# Mutating a nanobody against a bacterial DUF559 domain-containing protein

The site on this bacterial DUF559 domain-containing protein posed a mixed chemical problem. Acidic side chains lay close to exposed strand backbone and a nonpolar helical patch, so a binder had to accommodate charge, hydrogen bonding and hydrophobic packing within one footprint. Every structure and effect described here came from computational prediction of the interface, and none was measured.

Target sequence: MRKTKNYFALPFNPELKQRARKLRQAGNLSEVLLWNQIKKKQLLGLDFDRQKIIGNYIVDFYCAELKVALEIDGESHINKAEYDARRDAYLKSLGLTVIHVTDEDVKRNLAGVMVWLEGHVALKK

Starting nanobody: EVQLVESGGGLVQTGDSLRLSCAASGSILDNSYAAWFRQAPGKQRELVARVGIFGSTDYADFAKVRFTISRDTAKQTVYLQMSSLRPEDTAVYYCAVILDGVRYWGQGTQVTVSS

This is the structural model for those sequences.
């Protein structure tokens, strides 16, 4: 039995299980680059889940210990401002903090993104 | 408190250039990427350009050749340099940032391009 990192029983839509699985398998470049830097507790010793289902949404990376979501904002999500606003409001209503980085910074300045994340107040215990 | 104030809009002719500015309060740009959006009458707000905290940029297809986004973090200002303007660029242009999952918008600046 897999032990979950989310002890507060966050809502999830089970119909998203296969989509989340496919996203974890497919991975776009910026998600792969960032995952390789944070997986296996490499970022501040924190354990992140990727493509985490929370309610009706799939979050790029989630740290249950700190209730922090880490999102890579790509070009394809930009024309969905209303959807993104509802998604962020929902996540905050659950007590989550959401950190956003752009996919271009991840692809072109990954080292800078990692230094910035290591100093981010939301990732400090 | 998050405050974004756009400026630089106006009425121009086809082929003209225009530079938009967005003044951000406090140290917002130290902690957020910034973007310009636009909204034409009857249309949804659409991205024009983004600039990451570390200066990486990306653009909507219509903007890639004619527009340049930049940031000056020391001045807490984001710019949009627009050239070769066309009537279809007529819109209210909005500056935006995202902090702790919340997207903040300025009040917008009107750009009108006459034929």
């Amino acid at each position: 039995m897999r032990k979950t990192k989310n002890y507060f029983a966050l809502p999830f839509n089970p119909e998203l299980k296969q989509r989340a699985r496919k996203l974890r398998q497919a991975g776009n470049l910026s998600e792969v680059l960032l995952w390789n830097q944070i997986k296996k507790k490499q970022l501040l010793g924190l354990d992140f889940d990727r493509q985490k289902i929370i309610g009706n949404y799939i979050v790029d990376f989630y740290c249950a210990e700190l209730k922090v979501a880490l999102e890579i904002d790509g070009e394809s999500h930009i024309n969905k401002a209303e959807y993104d606003a509802r998604r962020d409001a929902y996540l905050k209503s659950l007590g989550l903090t959401v950190i956003h980085v752009t996919d271009e910074d991840v692809k072109r300045n990954l080292a800078g993104v990692m230094v910035w994340l290591e100093g981010h107040v939301a990732l400090k215990k | 408190e998050v405050q974004l104030v756009e400026s630089g809009g106006g009425l121009v002719q086809t082929g003209d250039s225009l530079r938009l500015s967005c003044a951000a309060s406090g140290s917002i740009l130290d902690n957020s990427y910034a973007a310009w959006f636009r909204q034409a009458p009857g249309k949804q707000r659409e991205l024009v350009a983004r600039v990451g905290i570390f200066g990486s940029t990306d653009y909507a297809d219509f903007a890639k050749v004619r527009f340049t986004i930049s940031r000056d973090t020391a001045k807490q200002t984001v710019y949009l340099q627009m050239s070769s303007l066309r009537p279809e660029d007529t819109a209210v242009y909005y500056c935006a940032v995202i902090l702790d999952g919340v997207r903040y918008w300025g009040q917008g600046t009107q750009v009108t391009v006459s034929s």

Residues were numbered sequentially along each chain, without an antibody numbering scheme. Each step mutated the incumbent, the best nanobody up to that point.

## 1. Ile53Val and Ile98Leu

In CDR2, Ile53 rested against target Trp116 and hydrogen-bonded through its backbone to target Asp105. In CDR3, Ile98 lay against target His100. With valine and leucine in their places, the modelled interaction got weaker, and both mutations were discarded. No reliable binding geometry emerged, leaving the cost of these conservative changes unexplained.

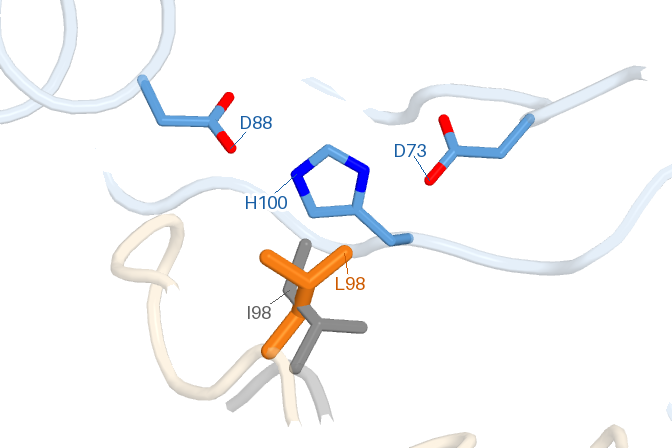
Ile98Leu is shown with the old side chain in gray, the new one in orange, and target Asp73, Asp88 and His100 in blue. In every panel, a dashed line is a polar contact in that particular model; the text follows the consensus of the predictions, so the two can differ.

## 2. Ile53Val and Asp100His

The shortening of Ile53 beside target Trp116 was paired with histidine at CDR3 Asp100, whose backbone had bonded to target Lys92. This variant was a far poorer predicted binder. Its placement was uncertain, and the loss could not be assigned to either mutation.

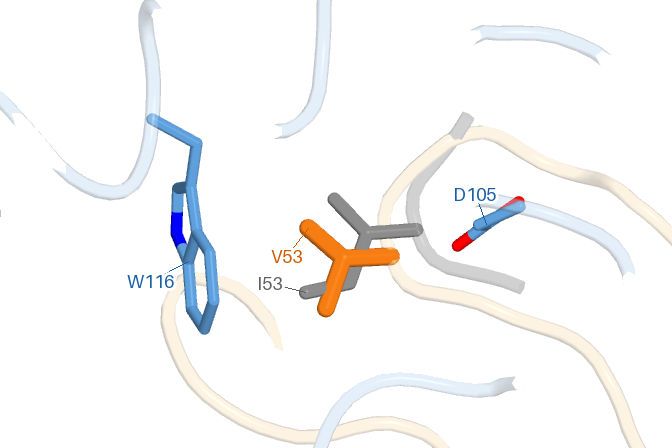
Ile53Val is shown beside target Asp105 and Trp116.

## 3. Gly52Ile and Ile98Tyr

Both mutations added bulk, at CDR2 Gly52, which grazed target Thr102 and Asp105, and at Ile98, next to target His100. The pair was computed to be strongly unfavorable. Crowding at either position was plausible, although there was no dependable complex to inspect.

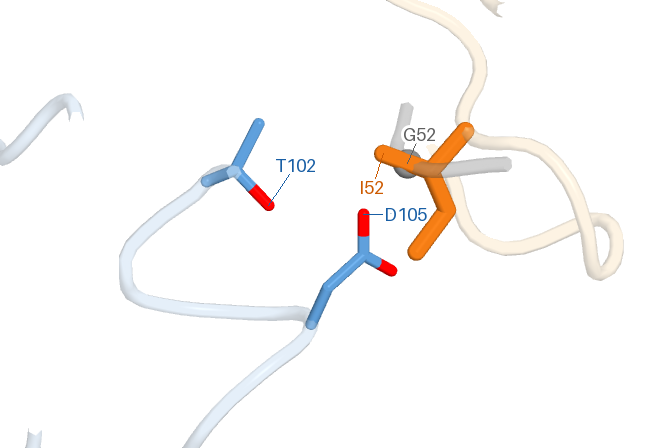
Gly52Ile appears with target Thr102 and Asp105.

## 4. Tyr33Arg and Asp100Thr

Tyr33 in CDR1 hydrogen-bonded to target Asp73 and lay across that residue and the target's His100, Val101 and Thr102. It became arginine, while Asp100, backbone-bonded to target Lys92, became threonine. The modelled interaction got much weaker, with no well-defined arrangement. A flexible cation may have been a poor substitute for the ring's packing even beside an aspartate, though threonine could also have contributed.

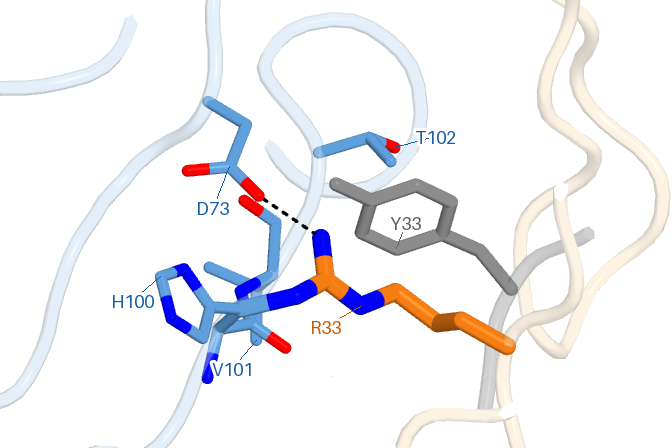
Tyr33Arg is drawn among target Asp73, His100, Val101 and Thr102.

## 5. Phe54Ser and Ile98Asp

Serine replaced CDR2 Phe54, which covered a target patch formed by Asp105, Asn109, Gly112, Val113 and Trp116. Aspartate replaced Ile98 against target His100. The result was a much poorer predicted binder, and its contacts could not be established. Likely liabilities were the loss of nonpolar surface at position 54 and a new negative charge near target Asp88.

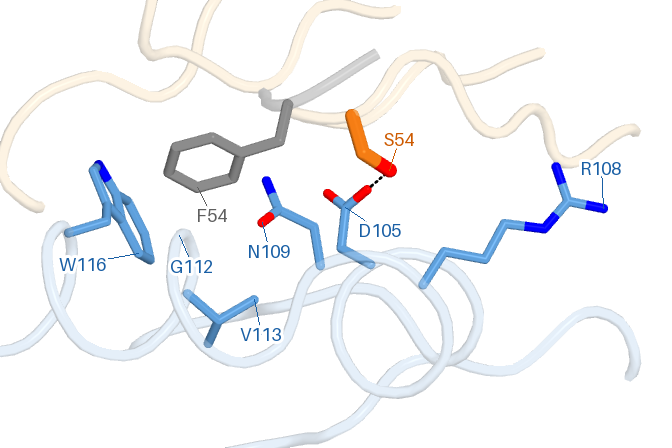
Phe54Ser is shown with target Asp105, Asn109, Gly112, Val113 and Trp116.

## 6. Gly52Ser

Gly52, in marginal contact with target Thr102 and Asp105, was mutated alone. Adding this small side chain was computed to be strongly unfavorable, and no trustworthy complex resulted. Together with step 3, this suggested that the position either lacked room for a side chain or needed a backbone conformation suited to glycine.

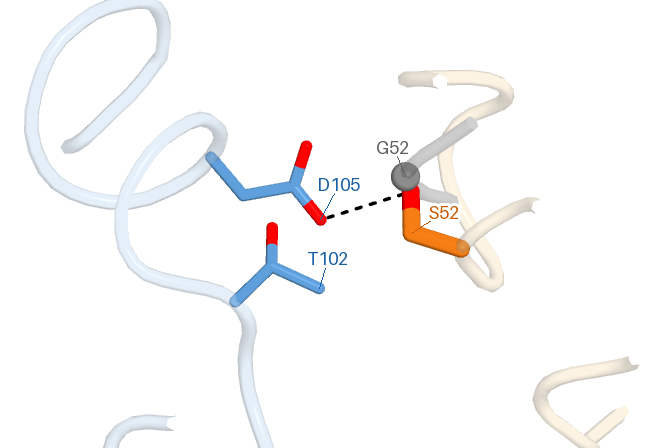
Gly52Ser is drawn next to target Thr102 and Asp105.

## 7. Gly101Thr

Threonine replaced CDR3 Gly101, which shared a backbone-to-backbone hydrogen bond with target Val98. Predicted binding was essentially unchanged, so the starting design remained the incumbent. Thr101 kept that bond, added another to the same target backbone, and touched target Lys92. Losses elsewhere, including the salt bridge from binder Arg50 to target Asp103, may have offset these gains.

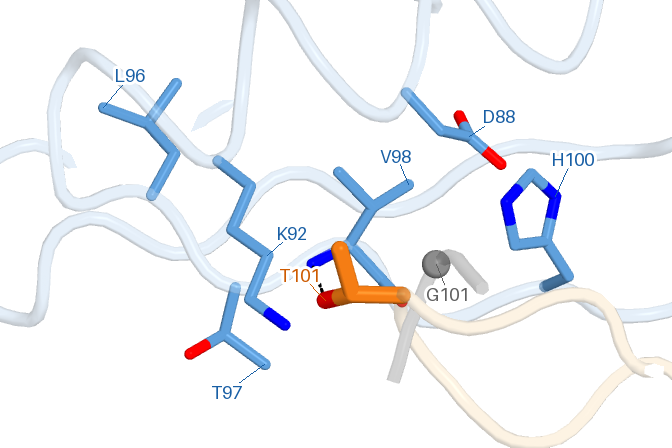
Gly101Thr appears with target Asp88, Lys92, Val98 and His100.

## 8. Tyr33Val and Ile53Asp

This step removed the Tyr33 ring from beside target Asp73 and His100 and put a carboxylate where Ile53 met target Trp116. The modelled interaction became far weaker. Without a reliable structure, lost ring packing and repulsion between the new aspartate and target Asp105 both remained possible causes.

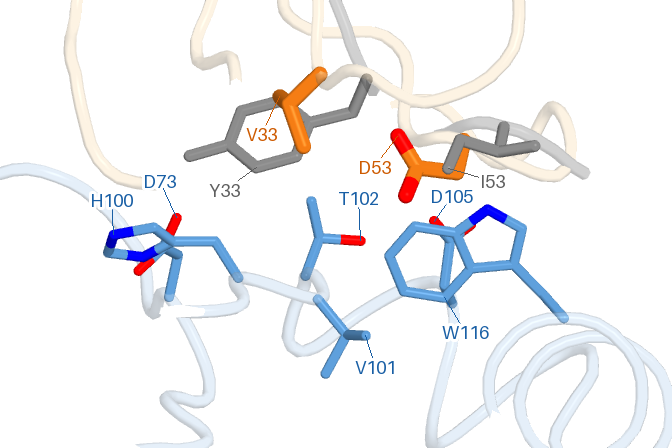
Tyr33Val and Ile53Asp are shown with target Asp73, His100, Asp105 and Trp116.

## 9. Tyr33Phe and Asp58Ser

Tyr33 lost the hydroxyl that bonded to target Asp73, and CDR2 Asp58 lost a negative charge close to target Asp103 and Glu104. The pair was computed to be about neutral and was not retained. Phe33 preserved most of the ring contacts, while Ser58 hydrogen-bonded to target Glu104. Either the tyrosine hydroxyl mattered little, or relief of charge repulsion may have compensated for its removal.

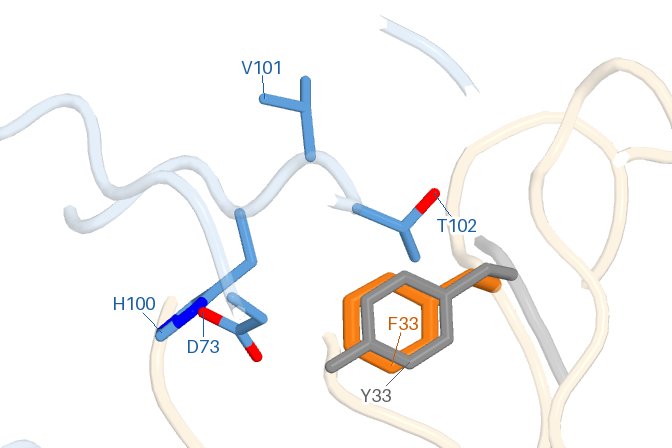
Tyr33Phe is drawn with target Asp73, His100, Val101 and Thr102.

## 10. Ile53Val and Phe54Leu

Ile53 and Phe54, both touching target Trp116 and backbone-bonded to target Asp105, were replaced by smaller nonpolar residues. The variant was a far better predicted binder and became the incumbent.

The backbone bonds survived. Val53 still met target Trp116, Leu54 sat against target Asp105, Gly112 and Val113, and the backbone of binder Asp30 gained a hydrogen bond to target Trp116. Smaller side chains may have let the loops settle more closely on the helix. Because Ile53Val had also appeared in unfavorable pairs, leucine or the combination was the likelier source, but neither mutation was tested alone.

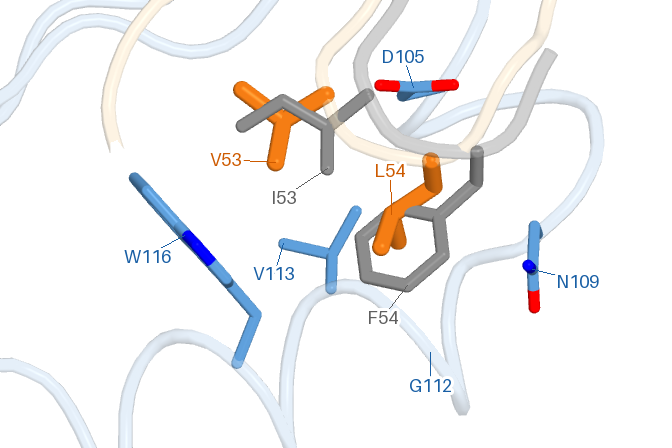
Phe54Leu and Ile53Val appear with target Asp105, Gly112, Val113 and Trp116.

## 11. Gly101Thr

Threonine was introduced again at Gly101, which in the new incumbent only brushed target Asp88, Val98 and His100. The modelled interaction got stronger, and the mutation was carried forward. Thr101 nestled against target Asp88, Lys92 and Val98, and the backbone of binder Asp100 gained a bond to target His100. The contrast with step 7 suggested that the CDR2 changes had shifted how CDR3 met the target, leaving a gap that threonine could fill.

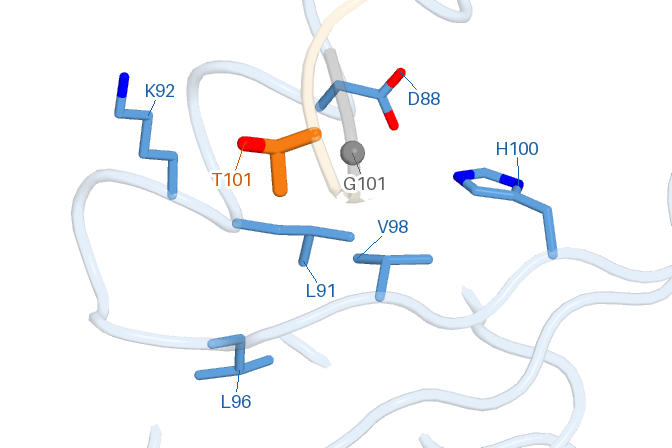
Gly101Thr is shown among target Asp88, Leu91, Lys92, Val98 and His100.

## 12. Asp30Ser and Tyr59Gly

Serine replaced CDR1 Asp30, backbone-bonded to target Trp116, and glycine replaced CDR2 Tyr59, which scarcely reached target Glu75. The pair was computed to be unfavorable. Ser30 made no persistent target contact, and binder Arg50 lost its salt bridge to target Asp103. A new bridge from binder Lys64 to target Glu75 apparently did not compensate, and the glycine may also have loosened CDR2.

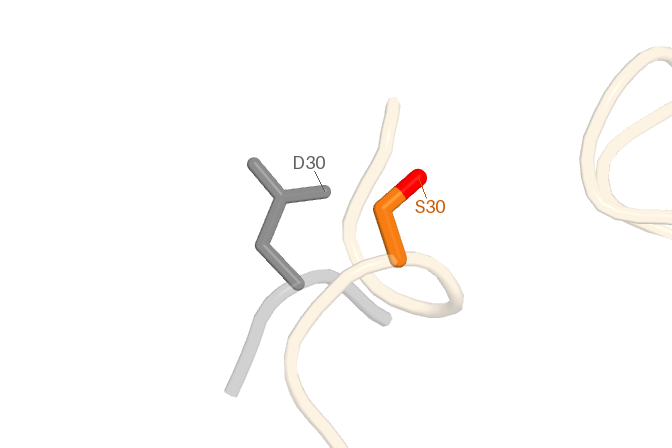
Asp30Ser is shown with no target residue near enough to be drawn.

## 13. Tyr33Trp and Asp100Glu

Both side chains were enlarged. Tyr33 had contacted target Asp73, His100 and Thr102, while Asp100 had touched target Thr97 and bonded to target Val98 and His100. The modelled interaction got much weaker. Trp33 still bonded to target Asp73 but packed only against Thr102, and Glu100 kept only its backbone bond to target His100. Either larger residue may have fitted poorly despite its similar chemistry.

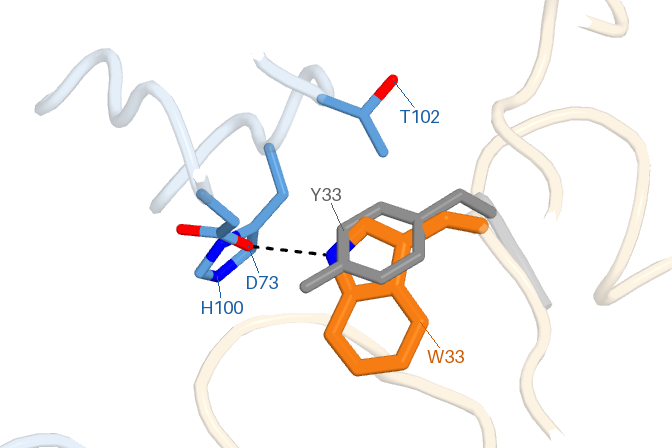
Tyr33Trp appears beside target Asp73, His100 and Thr102.

## 14. Val53Ile and Leu54Ser

Val53, against target Trp116, reverted to isoleucine, and serine replaced Leu54 on the target's helical patch. This gave a far poorer predicted binder. Ile53 made the same contacts as valine. Ser54 gained a hydrogen bond to target Asp105 and touched Asn109, but no longer reached the target's Gly112, Val113 or Trp116. As in step 5, the likely cost was uncovering that nonpolar surface.

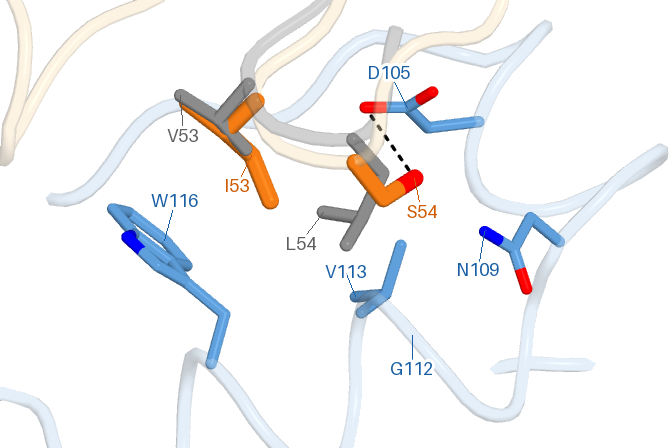
Leu54Ser and Val53Ile are drawn with target Asp105, Asn109, Val113 and Trp116.

## 15. Thr101Gly and Arg103Tyr

Thr101, against target Asp88, Lys92 and Val98, reverted to glycine. Tyrosine replaced CDR3 Arg103, which formed salt bridges with target Asp84 and Asp88. The modelled interaction weakened. Gly101 barely reached the target, and Tyr103 only skimmed target Ala81. The result agreed with step 11, so any separate cost of losing the salt bridges remained unknown.

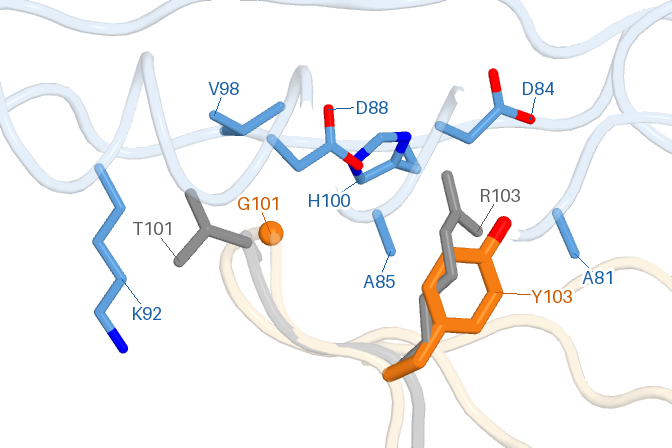
Thr101Gly and Arg103Tyr appear with target Ala81, Asp84, Asp88, Lys92 and Val98.

## 16. Ile98Gln and Asp100Ser

Neutral polar residues replaced Ile98, against target His100, and Asp100, bonded to target Val98 and His100. Predicted binding stayed about level, and the incumbent was kept. Gln98 retained its packing and added a hydrogen bond to target Asp88, while Ser100 preserved the aspartate's hydrogen bonds, suggesting that charge there was dispensable. Binder Leu54 lost contact with target Trp116, which may have cancelled any gain.

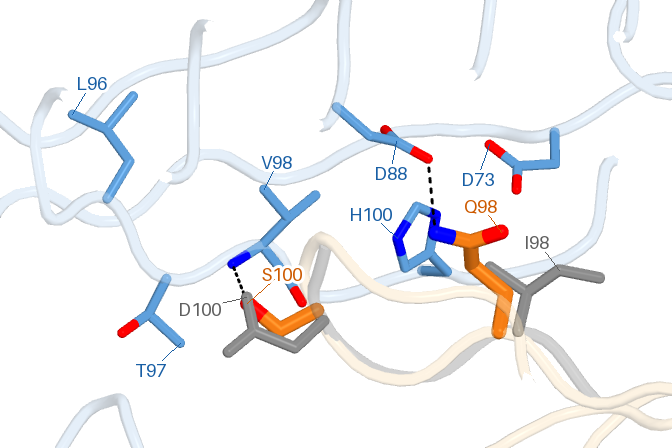
Asp100Ser and Ile98Gln are shown with target Asp88, Thr97, Val98 and His100.

## 17. Leu54Ile and Ile98Lys

Leu54, against target Asp105, Gly112, Val113 and Trp116, became its beta-branched isomer, and Ile98, against target His100, became lysine. The pair was computed to be favorable and was retained.

Ile54 kept the patch covered and also reached target Asn109, while the backbone of binder Gly55 gained a bond to target Asp105. Lys98 still lay along target His100 and formed a salt bridge with target Asp88, although binder Arg103 lost its bridge to target Asp84. Closer shape matching and the new charge pairing could each have contributed.

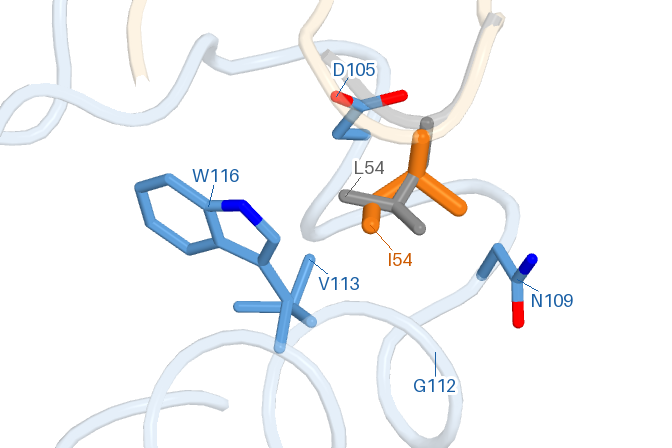
Leu54Ile is drawn with target Asp105, Asn109, Gly112, Val113 and Trp116.

## The final design and the target's preferences

The best design came from step 17 and was a far better predicted binder than the start, with a confidently modelled interface. It carried Ile53Val, Phe54Ile, Ile98Lys and Gly101Thr.

Final sequence: EVQLVESGGGLVQTGDSLRLSCAASGSILDNSYAAWFRQAPGKQRELVARVGVIGSTDYADFAKVRFTISRDTAKQTVYLQMSSLRPEDTAVYYCAVKLDTVRYWGQGTQVTVSS

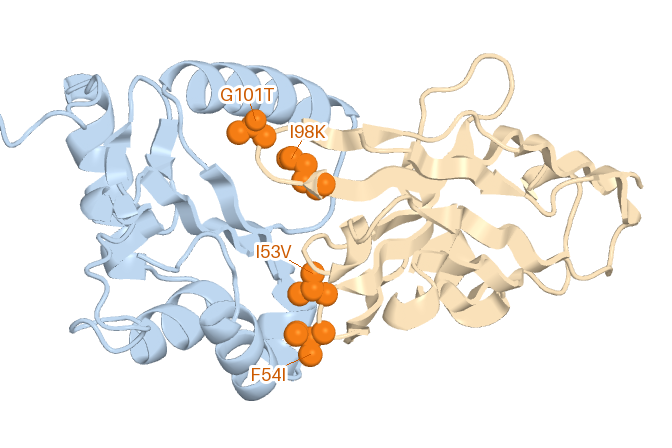
The final complex is shown with the target in pale blue, the binder in pale orange, and side chains differing from the start as orange spheres.

In CDR2, the predictions favored glycine at position 52 and medium-sized aliphatic residues at 53 and 54. These covered the target helix around Val113 and Trp116 while the loop backbone bonded to target Asp105. In CDR1, they favored a tyrosine-sized ring at 33, against target Asp73 and His100.

In CDR3, they favored threonine at 101 once CDR2 had changed, and a short hydrogen-bonding residue at 100 along the target strand. Lysine at 98, introduced alongside Ile54, combined packing with a charge complementary to target Asp88.

The clearest change to avoid was a side chain at binder position 52. Evidence from paired mutations also weighed against serine at 54, aspartate at 53 or 98, and arginine, valine or tryptophan at 33.